# Fitting a nanobody to a helical site on a sigma-70 factor

The site on this target, a sigma-70 family RNA polymerase sigma factor from Bacteroidaceae, posed a mixed chemical problem. Its helices carried leucine, methionine and aromatic side chains among charged and amide groups, so a binder had to cover greasy surface without stranding polar atoms away from water.

Target sequence: MTDHTLLHRLHEGDAEAFSILYDQYSGKLYSFILKISNNNQYLAEDITQNVFLRVWEMHHEIDVNKSFQSFLSTMAKNMLLNHFKHQMVEFLYQENLASRPMASNSV

Starting nanobody (VHH): QVKLQESGGGLVQPGGSLRLSCASSVPISSFNVMGWYRQAPGKQRELVAGIILGEVIVYADSVKGRFTISRDDAKNTVFLQMNSLTTEDTAVYYCNAQTEIRSSEYDYWGQGTQVTVSS

Predicted starting complex, target first:
């Protein structure tokens, strides 16, 4: 079954097509996120799930004529970057509230 | 154990420049995030600049256009070039690095380097 046919079915709200596309692409997307996140397994799992959740939410807007792999990878990269962008300041909030010593380590 | 060492702070007149360095005891390619923070007297520590995944750069609005963060992987060092300094930039500047955010049992800080901008 071609990607174009599956993407057209997804655009129409076909849950079976979504499941087939998930099975086809989720492992590749996970591996992509691992590669760009320096092997962060938690983020790779979390972002993979959130990308496919977003794909289902916006299924009516999927461009059936464009690379689905590129679409997924771009969305995943944006989610990963936003995650680290927030983390750059979120730990400061916790650090300041706790008034704890610098270089707090946890396992 | 990861160690971060800042250098390059000092006393400088308004309008002057300084270049801060943060040397890492391990390859900086192993960090997801590296950055510079500062804490002025009576203020909370704040982000100045950061590099995410070795690629995406973020600046605080107050330093955009005046400060430049960069890295040299061969030297395991991150730099902060500070130009057009004002008295508002007076603070202790800290280097920070993080290896894994979710299992982020490890975030590392340097000891800090004082930057004083005074006429």
């Amino acid at each position: 079954m071609t990607d174009h046919t599956l993407l057209h079915r997804l655009h129409e709200g076909d849950a079976e097509a979504f499941s087939i596309l998930y099975d086809q692409y989720s492992g590749k997307l996970y591996s992509f996120i691992l590669k760009i996140s320096n092997n962060n397994q938690y983020l790779a799992e979390d972002i993979t799930q959130n990308v496919f959740l977003r794909v289902w939410e916006m299924h009516h807007e999927i461009d059936v004529n464009k690379s689905f792999q590129s679409f997924l990878s771009t969305m995943a990269k944006n989610m990963l970057l936003n995650h680290f962008k927030h983390q750059m300041v979120e730990f400061l909030y916790q650090e300041n509230l706790a008034s704890r010593p610098m270089a707090s380590n946890s396992v | 154990q990861v160690k971060l060492q800042e250098s390059g702070g000092g006393l400088v007149q308004p309008g002057g420049s300084l270049r801060l360095s943060c040397a890492s005891s391990v390859p900086i390619s192993s960090f997801n995030v590296m950055g510079w923070y500062r804490q002025a007297p009576g203020k909370q520590r704040e982000l100045v600049a950061g590099i995410i995944l070795g690629e995406v750069i973020v600046y605080a609005d107050s330093v955009k256009g005046r400060f430049t963060i960069s890295r040299d992987d061969a030297k395991n060092t991150v730099f902060l070039q500070m130009n057009s300094l004002t008295t508002e930039d007076t603070a202790v500047y800290y280097c920070n690095a993080q290896t894994e955010i979710r299992s982020s049992e490890y975030d590392y800080w340097g000891q800090g380097t004082q930057v004083t901008v005074s006429s």

Residues were numbered sequentially along each chain, without an antibody numbering scheme. Each round altered the parent sequence, meaning the best design up to that point. All structures and binding effects came from computation rather than measurement.

## Round 1: Glu55Asp

The predicted annotation for Glu55Asp was affinity-enhancing. This CDR2 residue formed a salt bridge with target Lys77 both before and after losing a methylene. The binder shifted, its Arg45 gaining a salt bridge to target Glu95 while its Ile101 left target Phe84 and Gln87. The shorter acid may have allowed a better overall seating. Asp55 was carried forward.

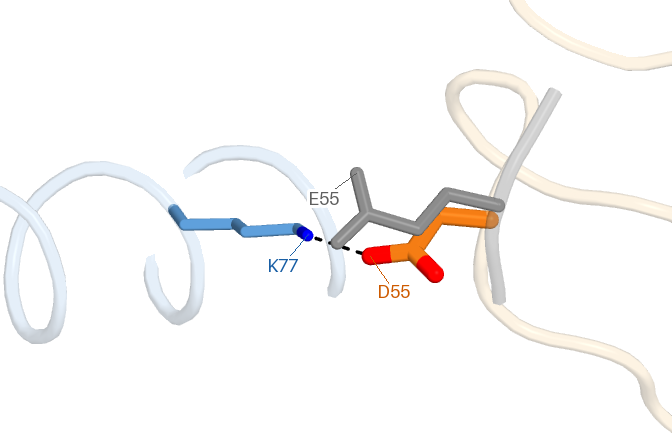
Glu55Asp beside target Lys77, with the old side chain gray, the new one orange and the target's residues blue. Each close-up shows one of several predicted models, with close polar atoms joined by dashes; the discussion ignores those that don't recur across predictions.

## Round 2: Arg102Gly

Under the Arg102Gly variant, interaction with the target was predicted to be strongly disfavoured. The CDR3 arginine had only grazed target Asn40 and Tyr42, yet with glycine the binder could not be placed reliably. Such faint contacts did not explain so large a loss, and the parent sequence stood.

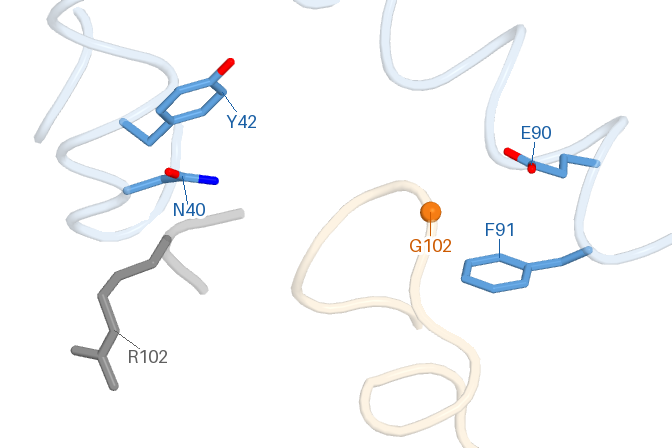
Arg102Gly laid onto the earlier design's pose, with target Asn40, Tyr42, Glu90 and Phe91.

## Round 3: Ile52Glu

Grafting Ile52Glu onto the parent sequence greatly loosened its modelled grip. In CDR2, the isoleucine had nestled against target Leu81, Lys85 and Met88, whereas the glutamate variant gave no trustworthy pose. Burying a carboxylate there probably cost more than the nearby lysine could repay. Ile52 stayed.

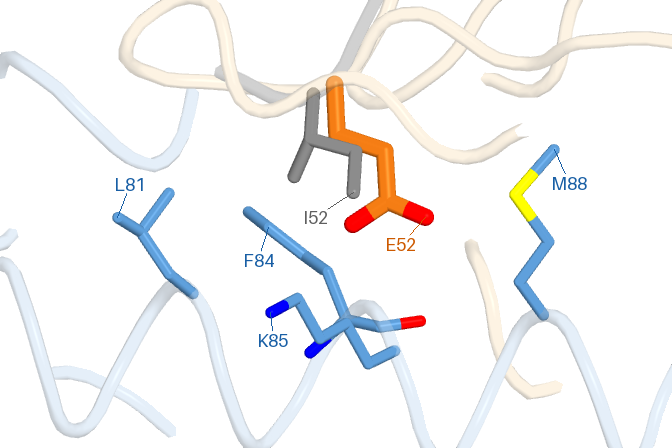
Ile52Glu among target Leu81, Phe84, Lys85 and Met88.

## Round 4: Ser103Arg

For predicted binding, Ser103Arg was essentially inconsequential. The CDR3 serine had scarcely reached target Tyr42, while arginine lay against it. Elsewhere, binder Tyr37 gained a hydrogen bond to the backbone of target Met88, but binder Arg45 lost its salt bridge. Gains and losses may have cancelled, and the change was not kept.

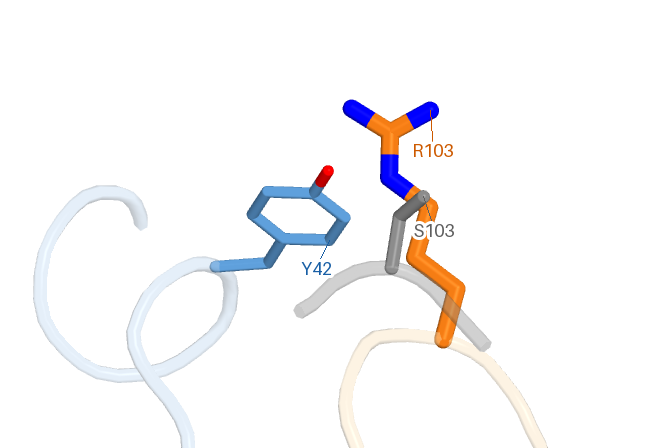
Ser103Arg next to target Tyr42.

## Round 5: Leu53Val

Leu53Val was annotated as strongly affinity-reducing in the prediction. This CDR2 leucine had rested on target Leu80, Leu81 and Phe84, and with valine no dependable pose emerged. Valine is also hydrophobic but is shorter and branches nearer the backbone, so reach and shape probably mattered. Leucine was retained.

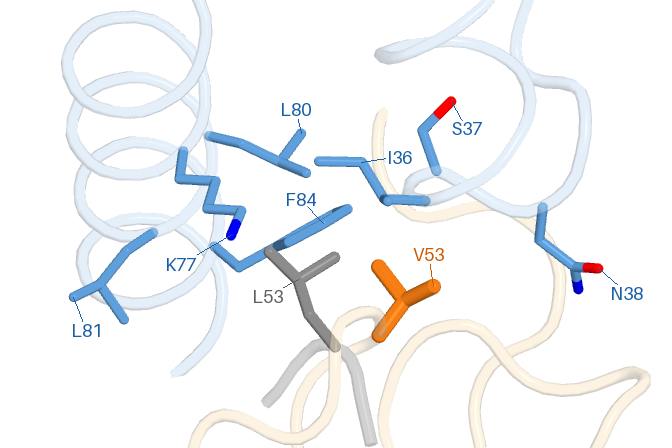
Leu53Val with surrounding target residues, including Leu80, Leu81 and Phe84.

## Round 6: Arg102Gly and Ser103Arg

With Arg102Gly and Ser103Arg together, the computed interaction was heavily disfavoured. Both original CDR3 residues had brushed target Tyr42, and the double variant could not be positioned with confidence. An arginine one place along thus failed to rescue the glycine, and the pair was set aside.

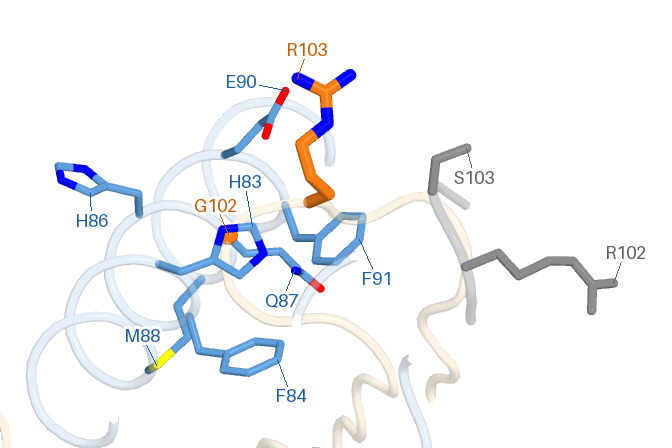
Arg102Gly and Ser103Arg laid onto the earlier design's pose, with target residues including Phe84, Gln87 and Phe91.

## Round 7: Gln98Phe

Introducing Gln98Phe left the parent sequence's predicted grip about unchanged. The CDR3 glutamine had leaned on target Met88 and Phe91, while the ring met target Phe84 and Gln87 instead. Binder Trp109 picked up Phe91, but binder Arg45 lost target Glu95. The change seemed to trade one set of contacts for another and was not adopted.

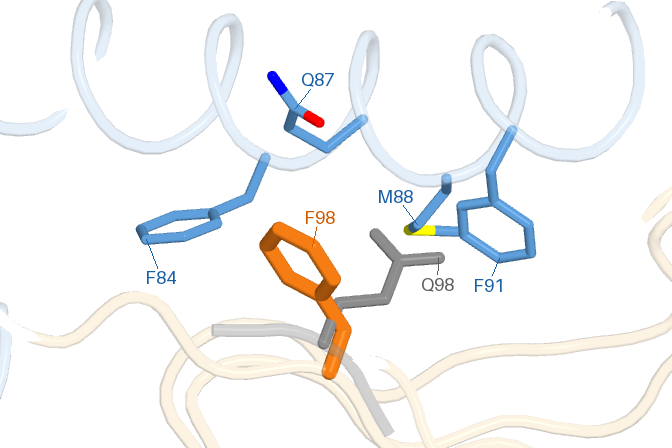
Gln98Phe among target Phe84, Gln87, Met88 and Phe91.

## Round 8: Glu100Gln and Ser103Arg

For modelled binding, Glu100Gln with Ser103Arg was beneficial. In CDR3, Gln100 kept the hydrogen bonds to target Asn40 and His83, gave up one to Gln87 and added packing against Leu43. Binder Arg103 settled on target Tyr42, and binder Gln98, Thr99 and Arg102 gained hydrogen bonds involving backbone atoms.

Because Ser103Arg alone had been neutral, the gain appeared to need Gln100, whether by itself or in partnership. A neutral amide may have been easier to bury beside a leucine than a charge. Both changes entered the parent sequence.

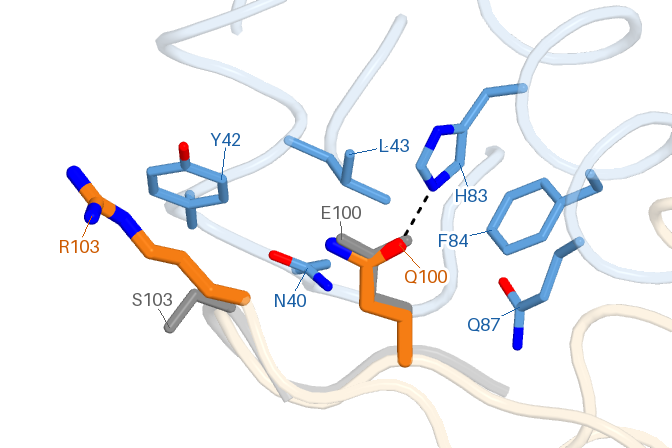
Glu100Gln and Ser103Arg with target Asn40, Tyr42, Leu43, His83, Phe84 and Gln87.

## Round 9: Arg102Lys

The computed annotation for Arg102Lys was affinity-reducing. Arginine now hydrogen-bonded through its backbone to target Asn40, whereas lysine only skimmed Asn40 and Tyr42. Keeping the positive charge was apparently not enough to hold that loop geometry, and lysine was rejected.

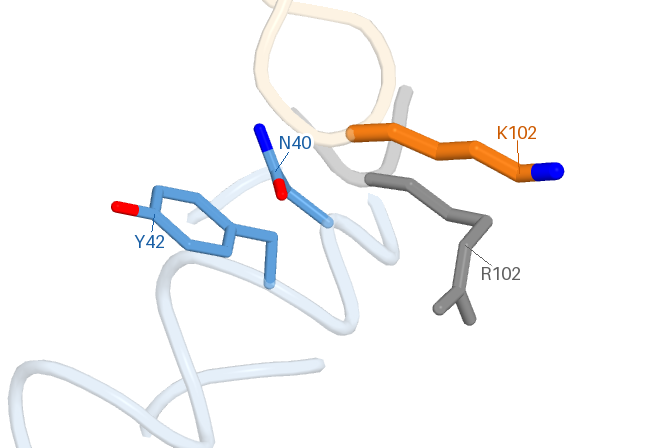
Arg102Lys near target Asn40 and Tyr42.

## Round 10: Arg102Gln

Under Arg102Gln, interaction was expected to be sharply disfavoured. Glutamine also lost the backbone hydrogen bond to target Asn40. This time the binder moved, and its framework Gln44 and Arg45 lost packing with target Asn96 and Glu95, respectively. The wider disturbance may have accounted for the larger penalty. The parent sequence was unchanged.

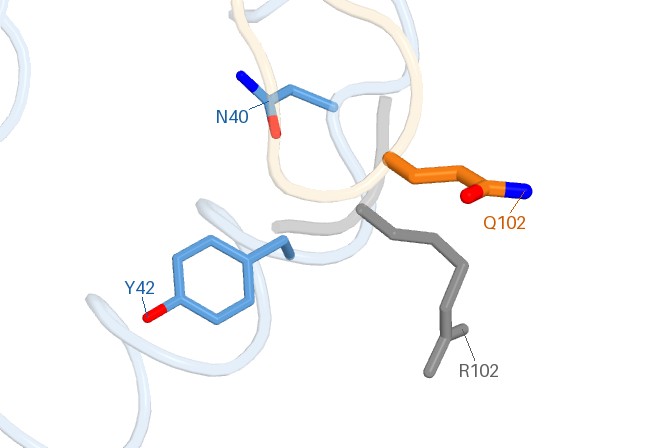
Arg102Gln near target Asn40 and Tyr42.

## Round 11: Asn32Pro

Placing Asn32Pro in the parent sequence severely loosened its predicted grip. The CDR1 asparagine had touched target Phe84 and hydrogen-bonded to the backbone of target Ser37. Proline, which has no donor and restricts the backbone, kept only the Phe84 contact. The pose shifted and binder Arg45 lost its salt bridge, suggesting that the hydrogen bond had helped align the binder. Asn32 remained.

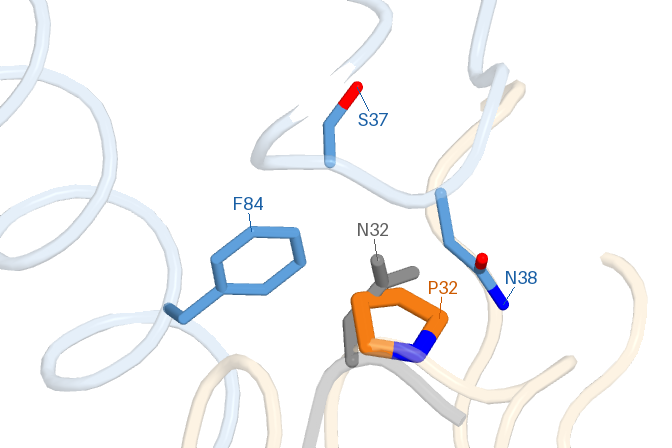
Asn32Pro with target Ser37, Asn38 and Phe84.

## Round 12: Asp107Val

For computed binding, Asp107Val was very harmful. Either side chain at this CDR3 position sat against target Phe91, so the local contact did not explain the result. Despite some gains elsewhere, binder Arg45 lost target Glu95 and binder Gln98 lost its hydrogen bond to the backbone of target Met88. Valine was discarded.

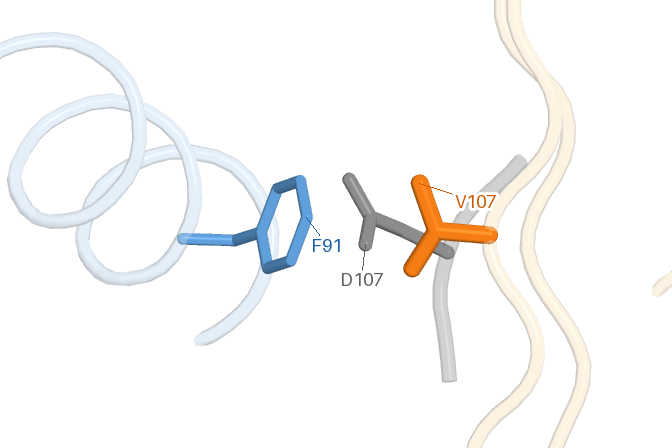
Asp107Val beside target Phe91.

## Round 13: Asp107Thr

The prediction marked Asp107Thr as affinity-reducing. Threonine also stayed against target Phe91, with the same losses at binder Arg45 and Gln98. Its hydroxyl may have made it a milder substitute than valine, but both are uncharged and beta-branched. Aspartate's charge or shape plausibly supported the loop, and it was kept.

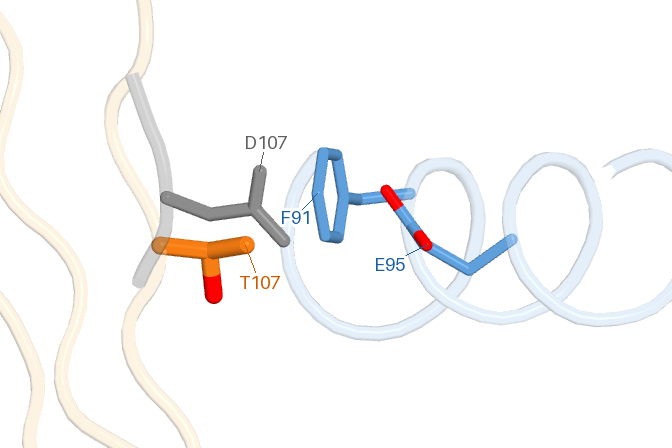
Asp107Thr with target Phe91 and Glu95.

## Round 14: Gln98Asn and Gln100Asn

With Gln98Asn and Gln100Asn, the modelled interaction was strongly disfavoured. Binder Asn98 gave up target Met88 and Phe91 and hardly reached Gln87. Binder Asn100 engaged target Asn40 but lost Leu43 and His83, and the pose moved. The shorter amides probably lacked reach, though neither change could be blamed separately. Both glutamines stayed.

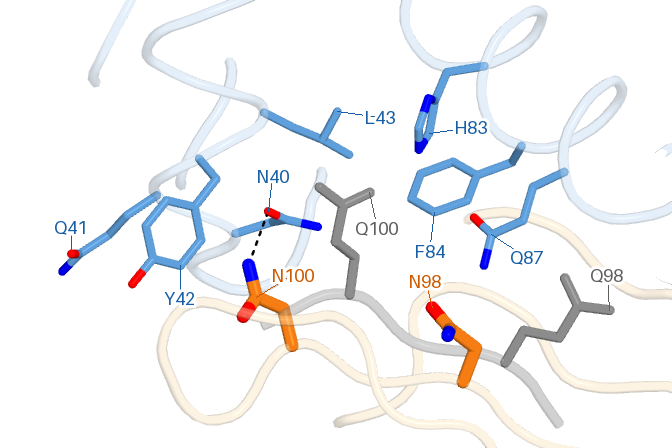
Gln98Asn and Gln100Asn with target residues including Asn40, Leu43, His83 and Gln87.

## Round 15: Arg102Gly

Grafting Arg102Gly onto the current parent sequence improved its predicted grip. Glycine preserved the backbone hydrogen bond to target Asn40. Binder Gln100 gained contact with target Phe84, while binder Thr99 lost its bond to target Gln87.

This design differed from the poorly rated one of round 6 only in having Gln100 instead of Glu100, so glycine's effect depended on that neighbour. With Gln100 present, its flexibility may have let the loop settle while keeping the bond that lysine and glutamine had lost. Gly102 was carried forward.

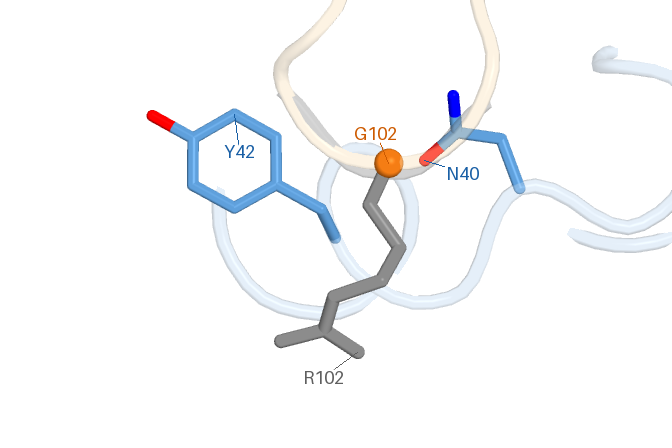
Arg102Gly beside target Asn40 and Tyr42.

## Round 16: Tyr106Pro and Asp107Asn

For predicted binding, Tyr106Pro with Asp107Asn was highly damaging. In CDR3, proline lost the tyrosine's glancing contact with target Phe91, while asparagine stayed against that ring as aspartate had. The binder shifted, parting its Asn32 from the backbone of target Ser37 and its Arg45 from target Glu95. Backbone restriction, charge loss or both could have been responsible. Neither change was kept.

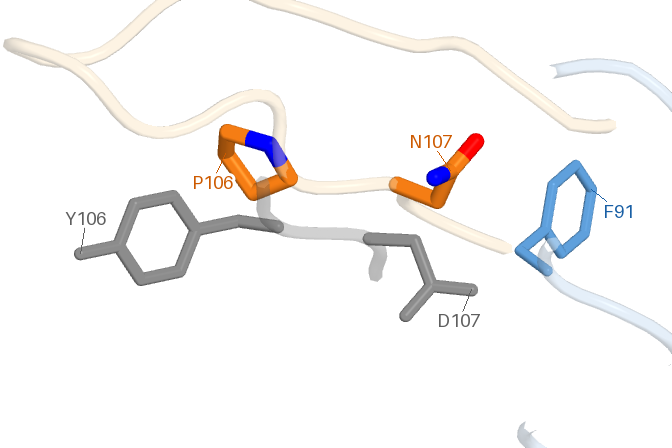
Tyr106Pro and Asp107Asn near target Phe91.

## Round 17: Arg103Lys

The predicted annotation for Arg103Lys was roughly affinity-neutral. Lysine lay against target Tyr42 as arginine had, suggesting that either long, positive side chain could serve at this CDR3 position. The parent sequence kept arginine.

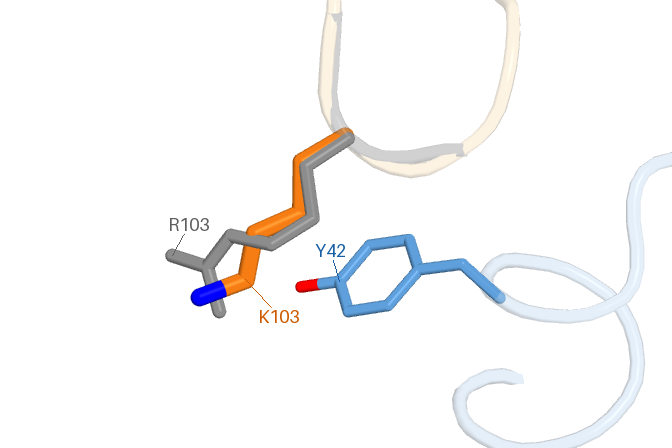
Arg103Lys next to target Tyr42.

## The design with Glu55Asp, Glu100Gln, Arg102Gly and Ser103Arg

The best design was that of round 15. It was predicted to bind far better than the starting nanobody, with a confidently modelled interface.

Final sequence: QVKLQESGGGLVQPGGSLRLSCASSVPISSFNVMGWYRQAPGKQRELVAGIILGDVIVYADSVKGRFTISRDDAKNTVFLQMNSLTTEDTAVYYCNAQTQIGRSEYDYWGQGTQVTVSS

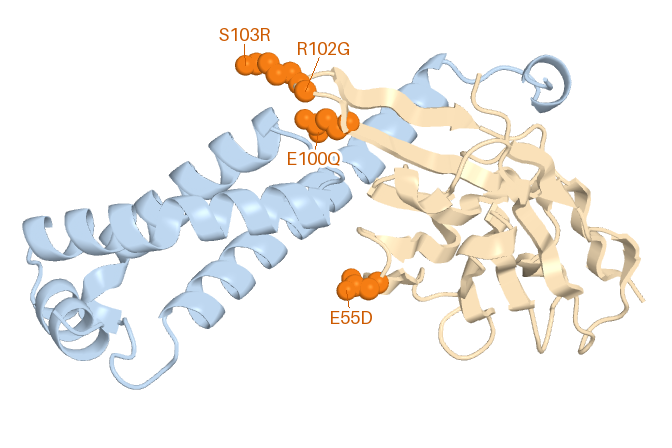
The whole final complex, with the target pale blue, the binder pale orange and the side chains that differ from the start as orange spheres.

## What this target wanted from a binder

The predictions favoured hydrophobic cover for target Leu80, Leu81, Phe84 and Met88, supplied by binder Ile52 and Leu53 alongside the untested Val33, Leu47 and Val56. Polar anchors surrounded this patch: a short acid at binder position 55 for target Lys77, and binder Asn32 for the backbone of target Ser37. The salt bridge from framework Arg45 to target Glu95 disappeared in many poorer variants, but also in neutral ones, so it did not decide outcomes alone.

In the binder's CDR3, the favoured combination was glutamine at 98 and 100, arginine or lysine at 103 against target Tyr42, and aspartate at 107. Phenylalanine was tolerated at 98. Glycine was preferred at 102, but only in the design that already held Gln100.

On the binder, the predictions argued against an acid at 52, valine at 53, proline at 32, lysine or glutamine at 102, and valine or threonine at 107. They also disfavoured shortening both CDR3 glutamines together and pairing Pro106 with Asn107.